User: A tyrosine on a strand, next to a helix carrying leucines, marks this site on a weevil peptidase C1A papain C-terminal domain-containing protein. How does the starting minibinder sit there?

Target: MNKSDAFAIENSGESYVDIAEADEKGLELAIATLGPVAAAIDASKDGFQFYSDGIYYDPDCGRTQAEMNHAVLVVGYGQEPNGQKYWLVKNSYGPQWGIGGYVRMAKDANNHCGIANEASYPLV

Starting binder: SSPPLRIHIGEKMVPKLADILLRMARRQIELGLDHRIEVYITRKLAKKFAKIFKEKAKDHPELIEFVKKNVRYIAPGGEELDVLN

Here is the predicted structure of the unmutated complex.
Amino acid sequence: MNKSDAFAIENSGESYVDIAEADEKGLELAIATLGPVAAAIDASKDGFQFYSDGIYYDPDCGRTQAEMNHAVLVVGYGQEPNGQKYWLVKNSYGPQWGIGGYVRMAKDANNHCGIANEASYPLV
Amino acid sequence: SSPPLRIHIGEKMVPKLADILLRMARRQIELGLDHRIEVYITRKLAKKFAKIFKEKAKDHPELIEFVKKNVRYIAPGGEELDVLN
């Protein structure tokens, strides 16, 4: 067995769930049944950098794979009393950022910030 | 219609695939969803899965029906496998 075969076997032997690009319903199902899902977002806008509370929505947030620039963990989802839906997202800027280190990002808002673009869950 | 959620299964996770599909079926019914699922799995491992699934699901005909409707099994090379018939 050569190095190419060893790499192919290693890569093909992993088990995982892959959420299709922009598929927020698939992401919801994965979180509801498996647990927190690793994802990528466009975090480049000032509203994200200085987020403090509420549901984060910026109509200019990037939604394409080329615009994804920051890794996060989607740990849950919910809905405010006014009907607005959100993803509960754990960031990496420390507990002083956002809501104890978390951000509520607009959910079912046309794949806002690309939240469902590069989402996957390894099975262990 | 939404694209399918894709599950890639190696040998280590075959015993747990039945639990995952039954849990996803239950949650989808609860949420009013019928999201399609594609399971990427070898023919050999699919045969092992089918035996385990039939035993675990035998008392849950509504979940079996949901899984038969919404889950497809894809072998390497793209062939769709007939797993639960």

Model: Its first strand pairs with target Y16 to D18, and its first helix lies against target L29, T33 and L34. All structures and binding changes here are computed predictions, not lab measurements.

User: Take I to L at position 9 and M to I at 24 in the binder. Loop residue I9 grazes target S15 and L123; helical M24 rests on target L29, T33 and L34.

Model: Predicted affinity decreases sharply, and no reliable pose emerges. Branched isoleucine may fit that greasy patch less well than flexible methionine, though either edit could be responsible.

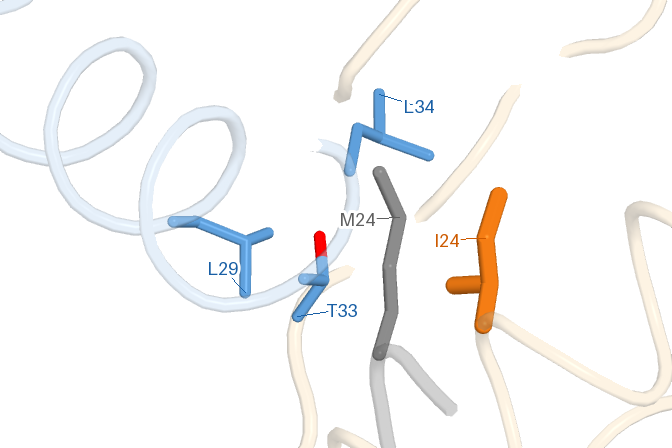
M to I at position 24 beside target L29, T33 and L34, with the old side chain gray, the new orange and target residues blue. Each close-up shows one of several predicted models, with close polar atoms joined by dashes; a bond that most other predictions lack is treated as absent in the text.

User: What about L to N at position 5, I to Q at 9, R to L at 27 and L to F at 33? L5 touches target V17 and G26, R27 meets target T33, and L33 brushes target K25.

Model: The mutant cannot be placed confidently, with a large decrease in predicted affinity. Putting a polar group against target V17 is one possible cost.

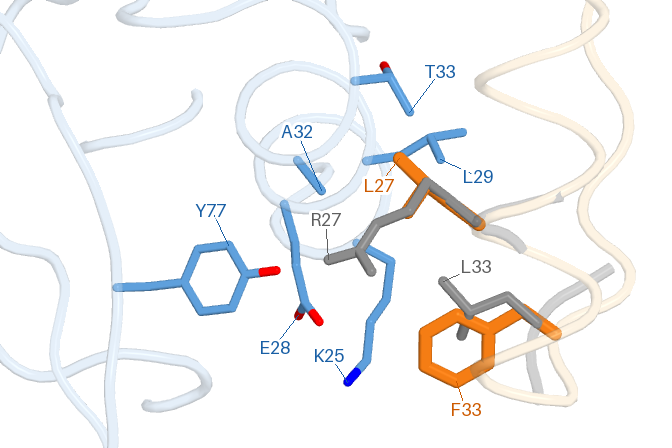
R to L at 27 and L to F at 33, overlaid on the earlier pose near target K25, E28 and T33.

User: And L to N at position 31 with L to M at 33? They skim target E28 and K25, respectively.

Model: Predicted affinity increases, making this the current lead. N31 has no lasting contact, while M33 lightly touches target K25 and E28. Such faint contacts don't explain the gain.

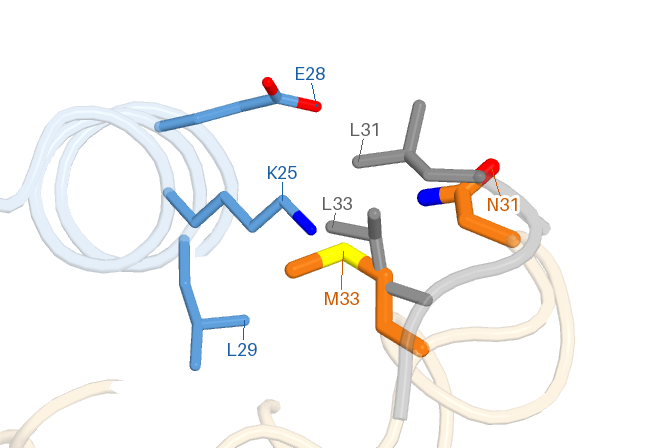
L to N at 31 and L to M at 33 near target K25, E28 and L29.

User: Consider R to I at position 6, G to T at 10, R to N at 23 and H to S at 35. The old residues hydrogen-bond to target D18, S15, T33 and D23, respectively.

Model: A steep decrease in predicted affinity follows, without a trustworthy pose. The shorter side chains at 23 and 35 may not reach their partners.

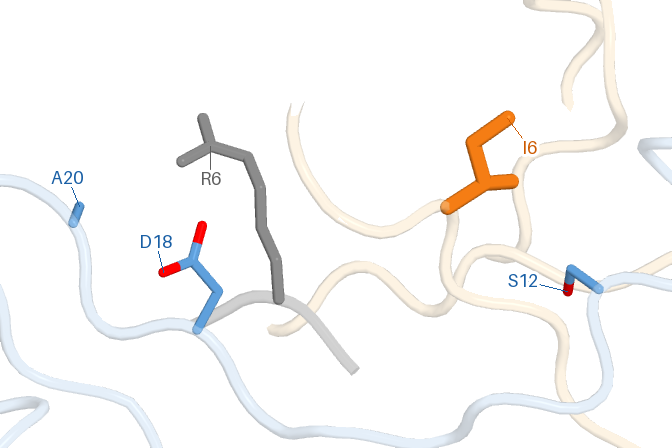
R to I at 6, overlaid on the earlier pose near target D18 and A20.

User: How about I to V at position 9 and K to L at 16? Helical K16 hydrogen-bonds to the backbone of target V124.

Model: Predicted affinity decreases greatly. V9 only grazes target E14 and S15, and L16 makes no stable contact. Leucine lacks lysine's amine, so the lost bond is a plausible cause.

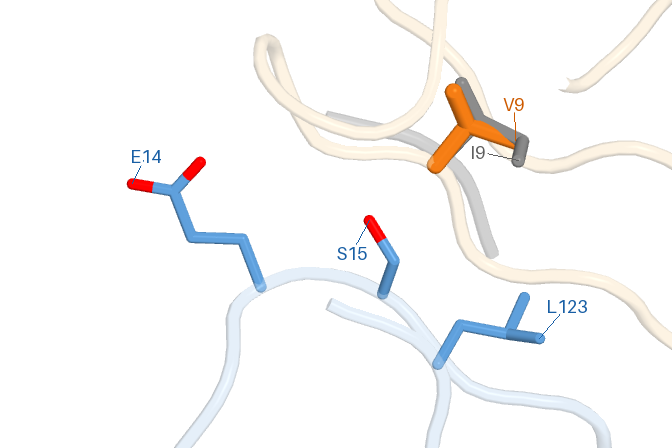
I to V at 9 near target E14, S15 and L123.

User: Suppose we make L to K at position 5, R to Y at 6, I to V at 9 and G to P at 10, spanning the contacts with target S15, V17 and D18.

Model: No dependable pose results, and predicted affinity decreases heavily. A charge beside target V17 or a rigid proline in the loop could disturb strand pairing.

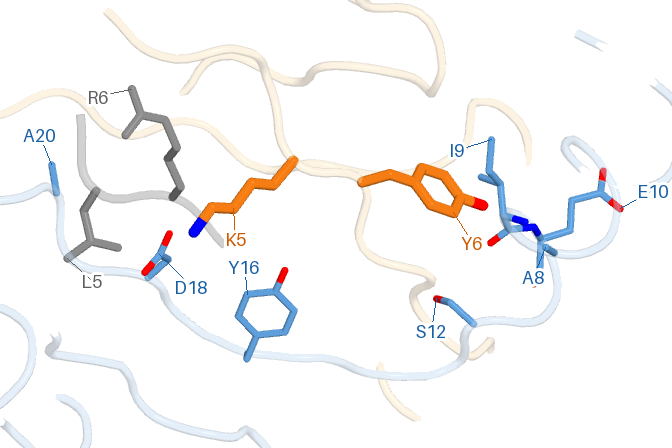
L to K at 5 and R to Y at 6, overlaid on the earlier pose near target Y16 and D18.

User: What of M to F at position 13, I to D at 20, M to R at 33 and P to K at 76? M13 touches target S15, L123 and V124, and I20 target L34 and L123. M33 is peripheral, and P76 has no regular partner.

Model: The decrease in predicted affinity is large. The binder shifts, with F13 against target S15 and Y121 to L123, and D20 bonded to target Y121. Aspartate probably suits the hydrophobic patch poorly.

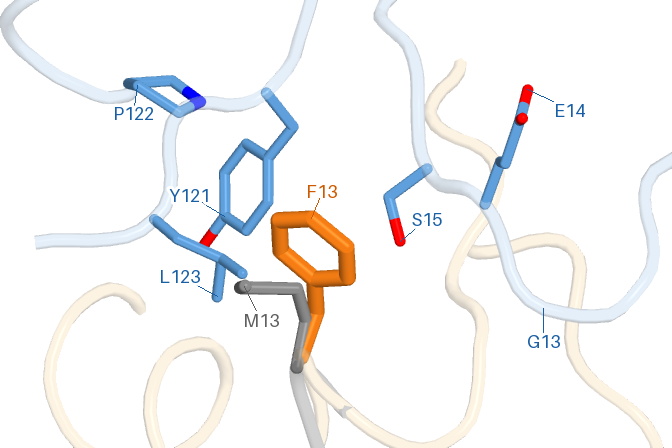
M to F at 13 near target Y121, P122 and L123, with the old binder overlaid on the new pose.

User: Take L to M at position 5, I to F at 9, Q to K at 28 and M to Q at 33. Helical Q28 lies against target L29; the others contact the target as before.

Model: Predicted affinity decreases drastically. With the pose uncertain, contacts offer no explanation.

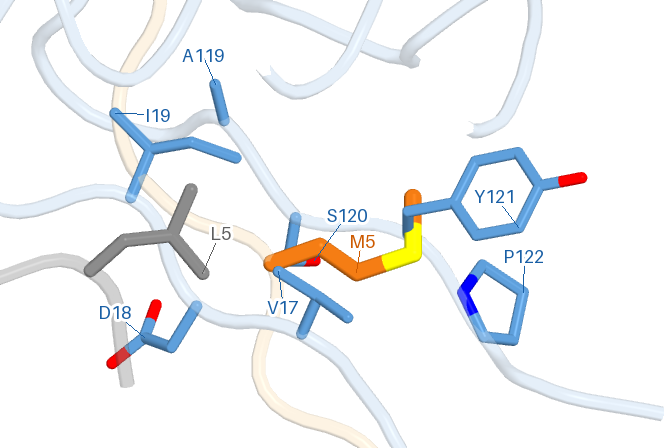
L to M at 5, overlaid on the earlier pose near target V17 and I19.

User: And S to L at position 2 with R to Y at 27? S2 has no steady partner, while R27 lies across target L29, A32 and T33.

Model: This mutant becomes the current lead, as predicted affinity increases. Y27 keeps those contacts, leans on target E28, and hydrogen-bonds to target E28 and Y77. L2 stays unengaged, so the tyrosine is the likelier contributor, its ring covering the helix and its hydroxyl reaching polar partners.

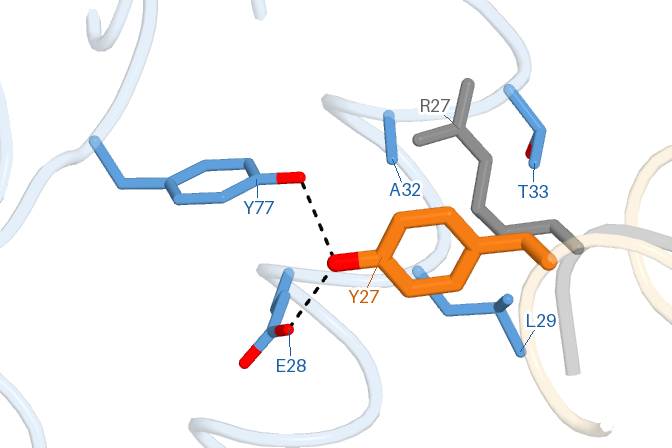
R to Y at 27 among target E28, L29, A32, T33 and Y77.

User: What about H to R at position 8 and K to T at 12? H8 pairs backbones with target Y16 and rests against it; K12 has no consistent contact.

Model: Predicted affinity decreases. R8 keeps both interactions and T12 gains none, so the contacts leave this unexplained.

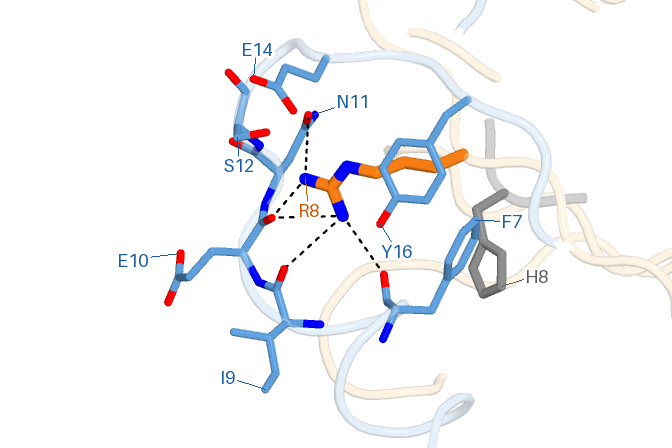
H to R at 8 beside target Y16 and E14.

User: Consider R to N at position 6, K to H at 16, R to Q at 23 and I to R at 37. R6 and R23 bond to the backbone of target D18 and T33, K16 now just brushes target V124, and I37 has no steady partner.

Model: Predicted affinity decreases steeply, leaving no credible pose. Shortening three long, basic side chains may cost reach and attraction to this acidic target.

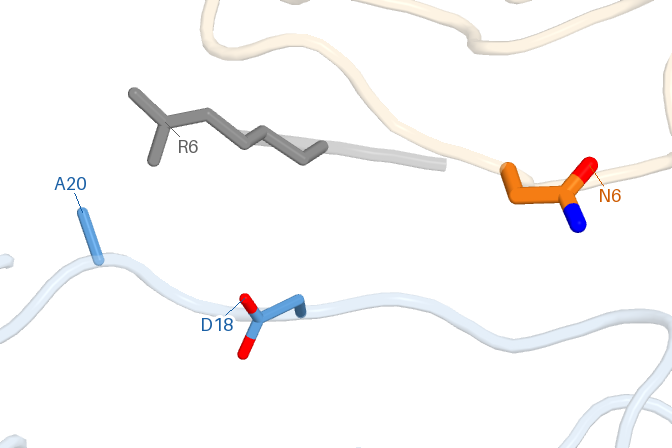
R to N at 6, overlaid on the earlier pose near target D18 and A20.

User: How about L to Q at position 5, I to L at 7, K to R at 16 and I to V at 20? L5 and I7 share target V17, while I20 meets target L34 and L123.

Model: Placement is unreliable, and predicted affinity decreases by a wide margin. Three edits are conservative, so polar Q5 is a suspect, though not a proven one.

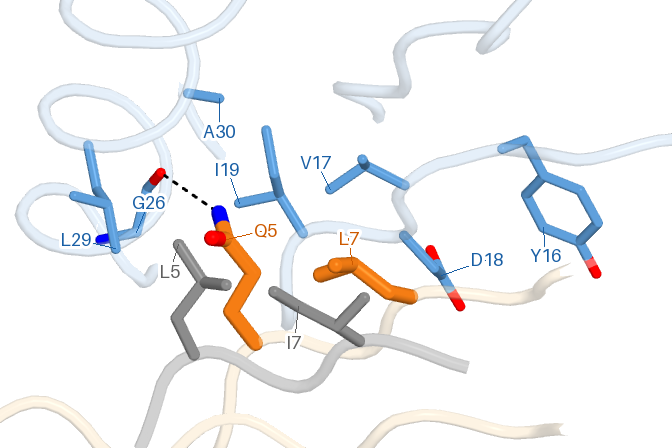
L to Q at 5 and I to L at 7 near target V17, I19 and G26.

User: Take I to N at position 9, M to P at 13, H to V at 35 and K to R at 56. I9 and M13 lie by target S15 and L123, H35 bonds to target D23, and K56 has no regular contact.

Model: Predicted affinity increases, and this is now the current lead. V35 nestles against target K25, G26 and L29. N9 replaces G10 in making a backbone hydrogen bond with target S15, and binder H8 gains a bond to target D18. P13 and R56 make no lasting contact. Added packing and a rearranged loop may both help.

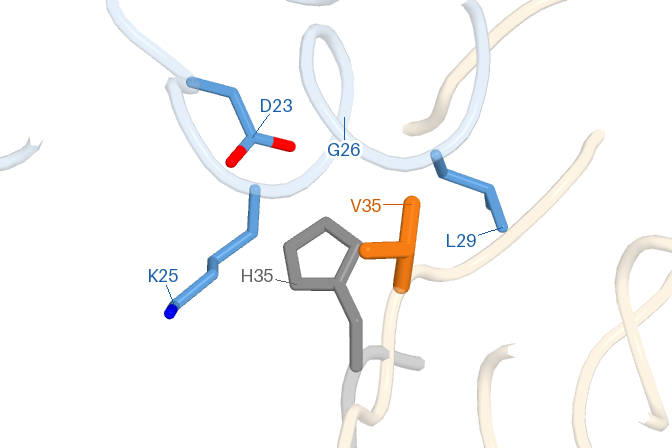
H to V at 35 near target D23, K25, G26 and L29.

User: And H to T at position 8 with Y to F at 27? H8 bonds to target Y16 and D18, and Y27 to target E28 and Y77.

Model: There is a large decrease in predicted affinity. The pose shifts and all those bonds disappear, although T8 still touches target Y16, and F27 target L29, A32 and T33. The missing hydroxyl and imidazole could each matter.

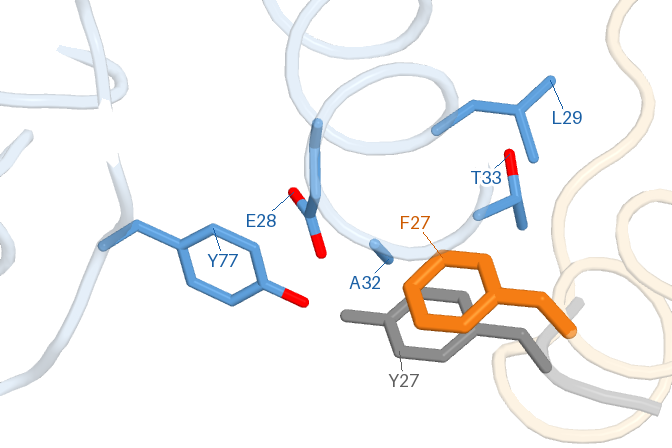
Y to F at 27 near target E28, L29 and Y77.

User: What of R to Y at position 6 and V to N at 35? R6 pairs with target D18, and V35 covers target K25, G26 and L29.

Model: Predicted affinity decreases sharply. The binder moves, Y6 lands on target Y16, displacing binder H8, and N35 retains only target K25. Disrupted strand pairing and lost hydrophobic contact are both plausible causes.

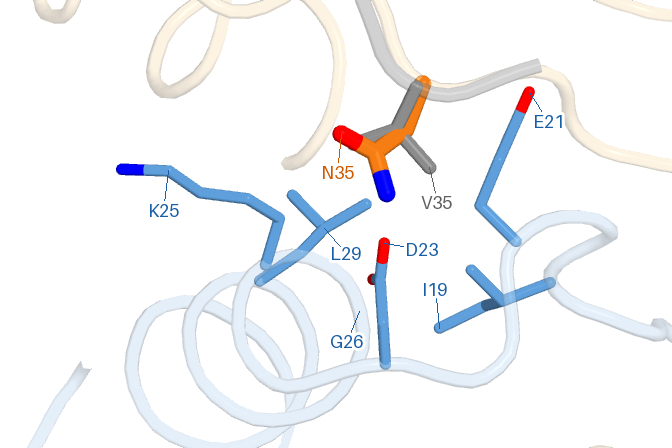
V to N at 35 near target K25, G26 and L29.

User: Consider R to Q at position 6 and I to L at 7, which contact target D18 and V17.

Model: Predicted affinity decreases greatly. The binder adopts another pose, where neither residue holds a contact. Isoleucine's branching favors strands, and arginine may complement target D18, so either loss could loosen the pairing.

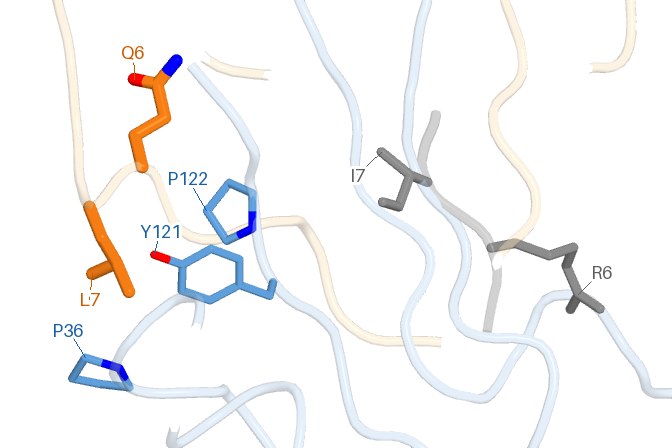
R to Q at 6 and I to L at 7 near target P36, Y121 and P122, with the old binder overlaid on the new pose.

User: Which design comes out best, and what does this target want?

Model: The current lead, carrying L2, N9, P13, Y27, N31, M33, V35 and R56, has a confidently modelled interface and much higher predicted affinity than the start.

Final binder: SLPPLRIHNGEKPVPKLADILLRMARYQIENGMDVRIEVYITRKLAKKFAKIFKERAKDHPELIEFVKKNVRYIAPGGEELDVLN

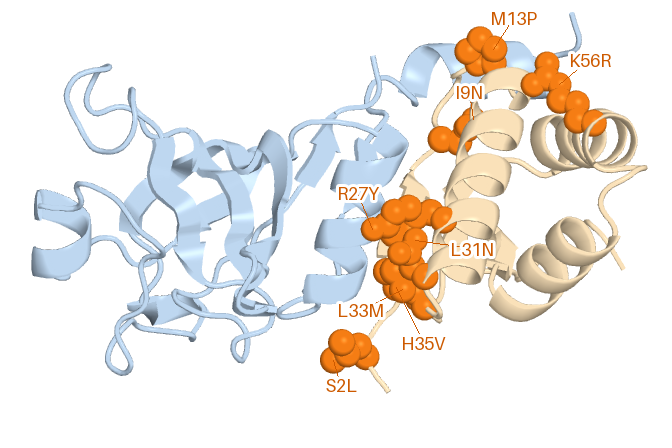
The final complex, with the target pale blue, the binder pale orange and changed side chains as orange spheres.

The predictions favor a binder strand paired with target Y16 to D18, with hydrophobic L5 and I7 against target V17, R6 and H8 making backbone bonds, and N9 reaching target S15. Binder I20, M24 and V35 supply nonpolar cover for the target helix. Long, basic K12, K16 and R23 reach the backbone of target V124 and T33, while Y27 offers both a ring and a hydroxyl near target E28 and Y77.

They disfavor polar residues at binder positions 5, 20 and 35, replacing R6, and removing the bonding groups at 8, 16 and 27. Every mutant combines edits, so each single-position preference remains an inference.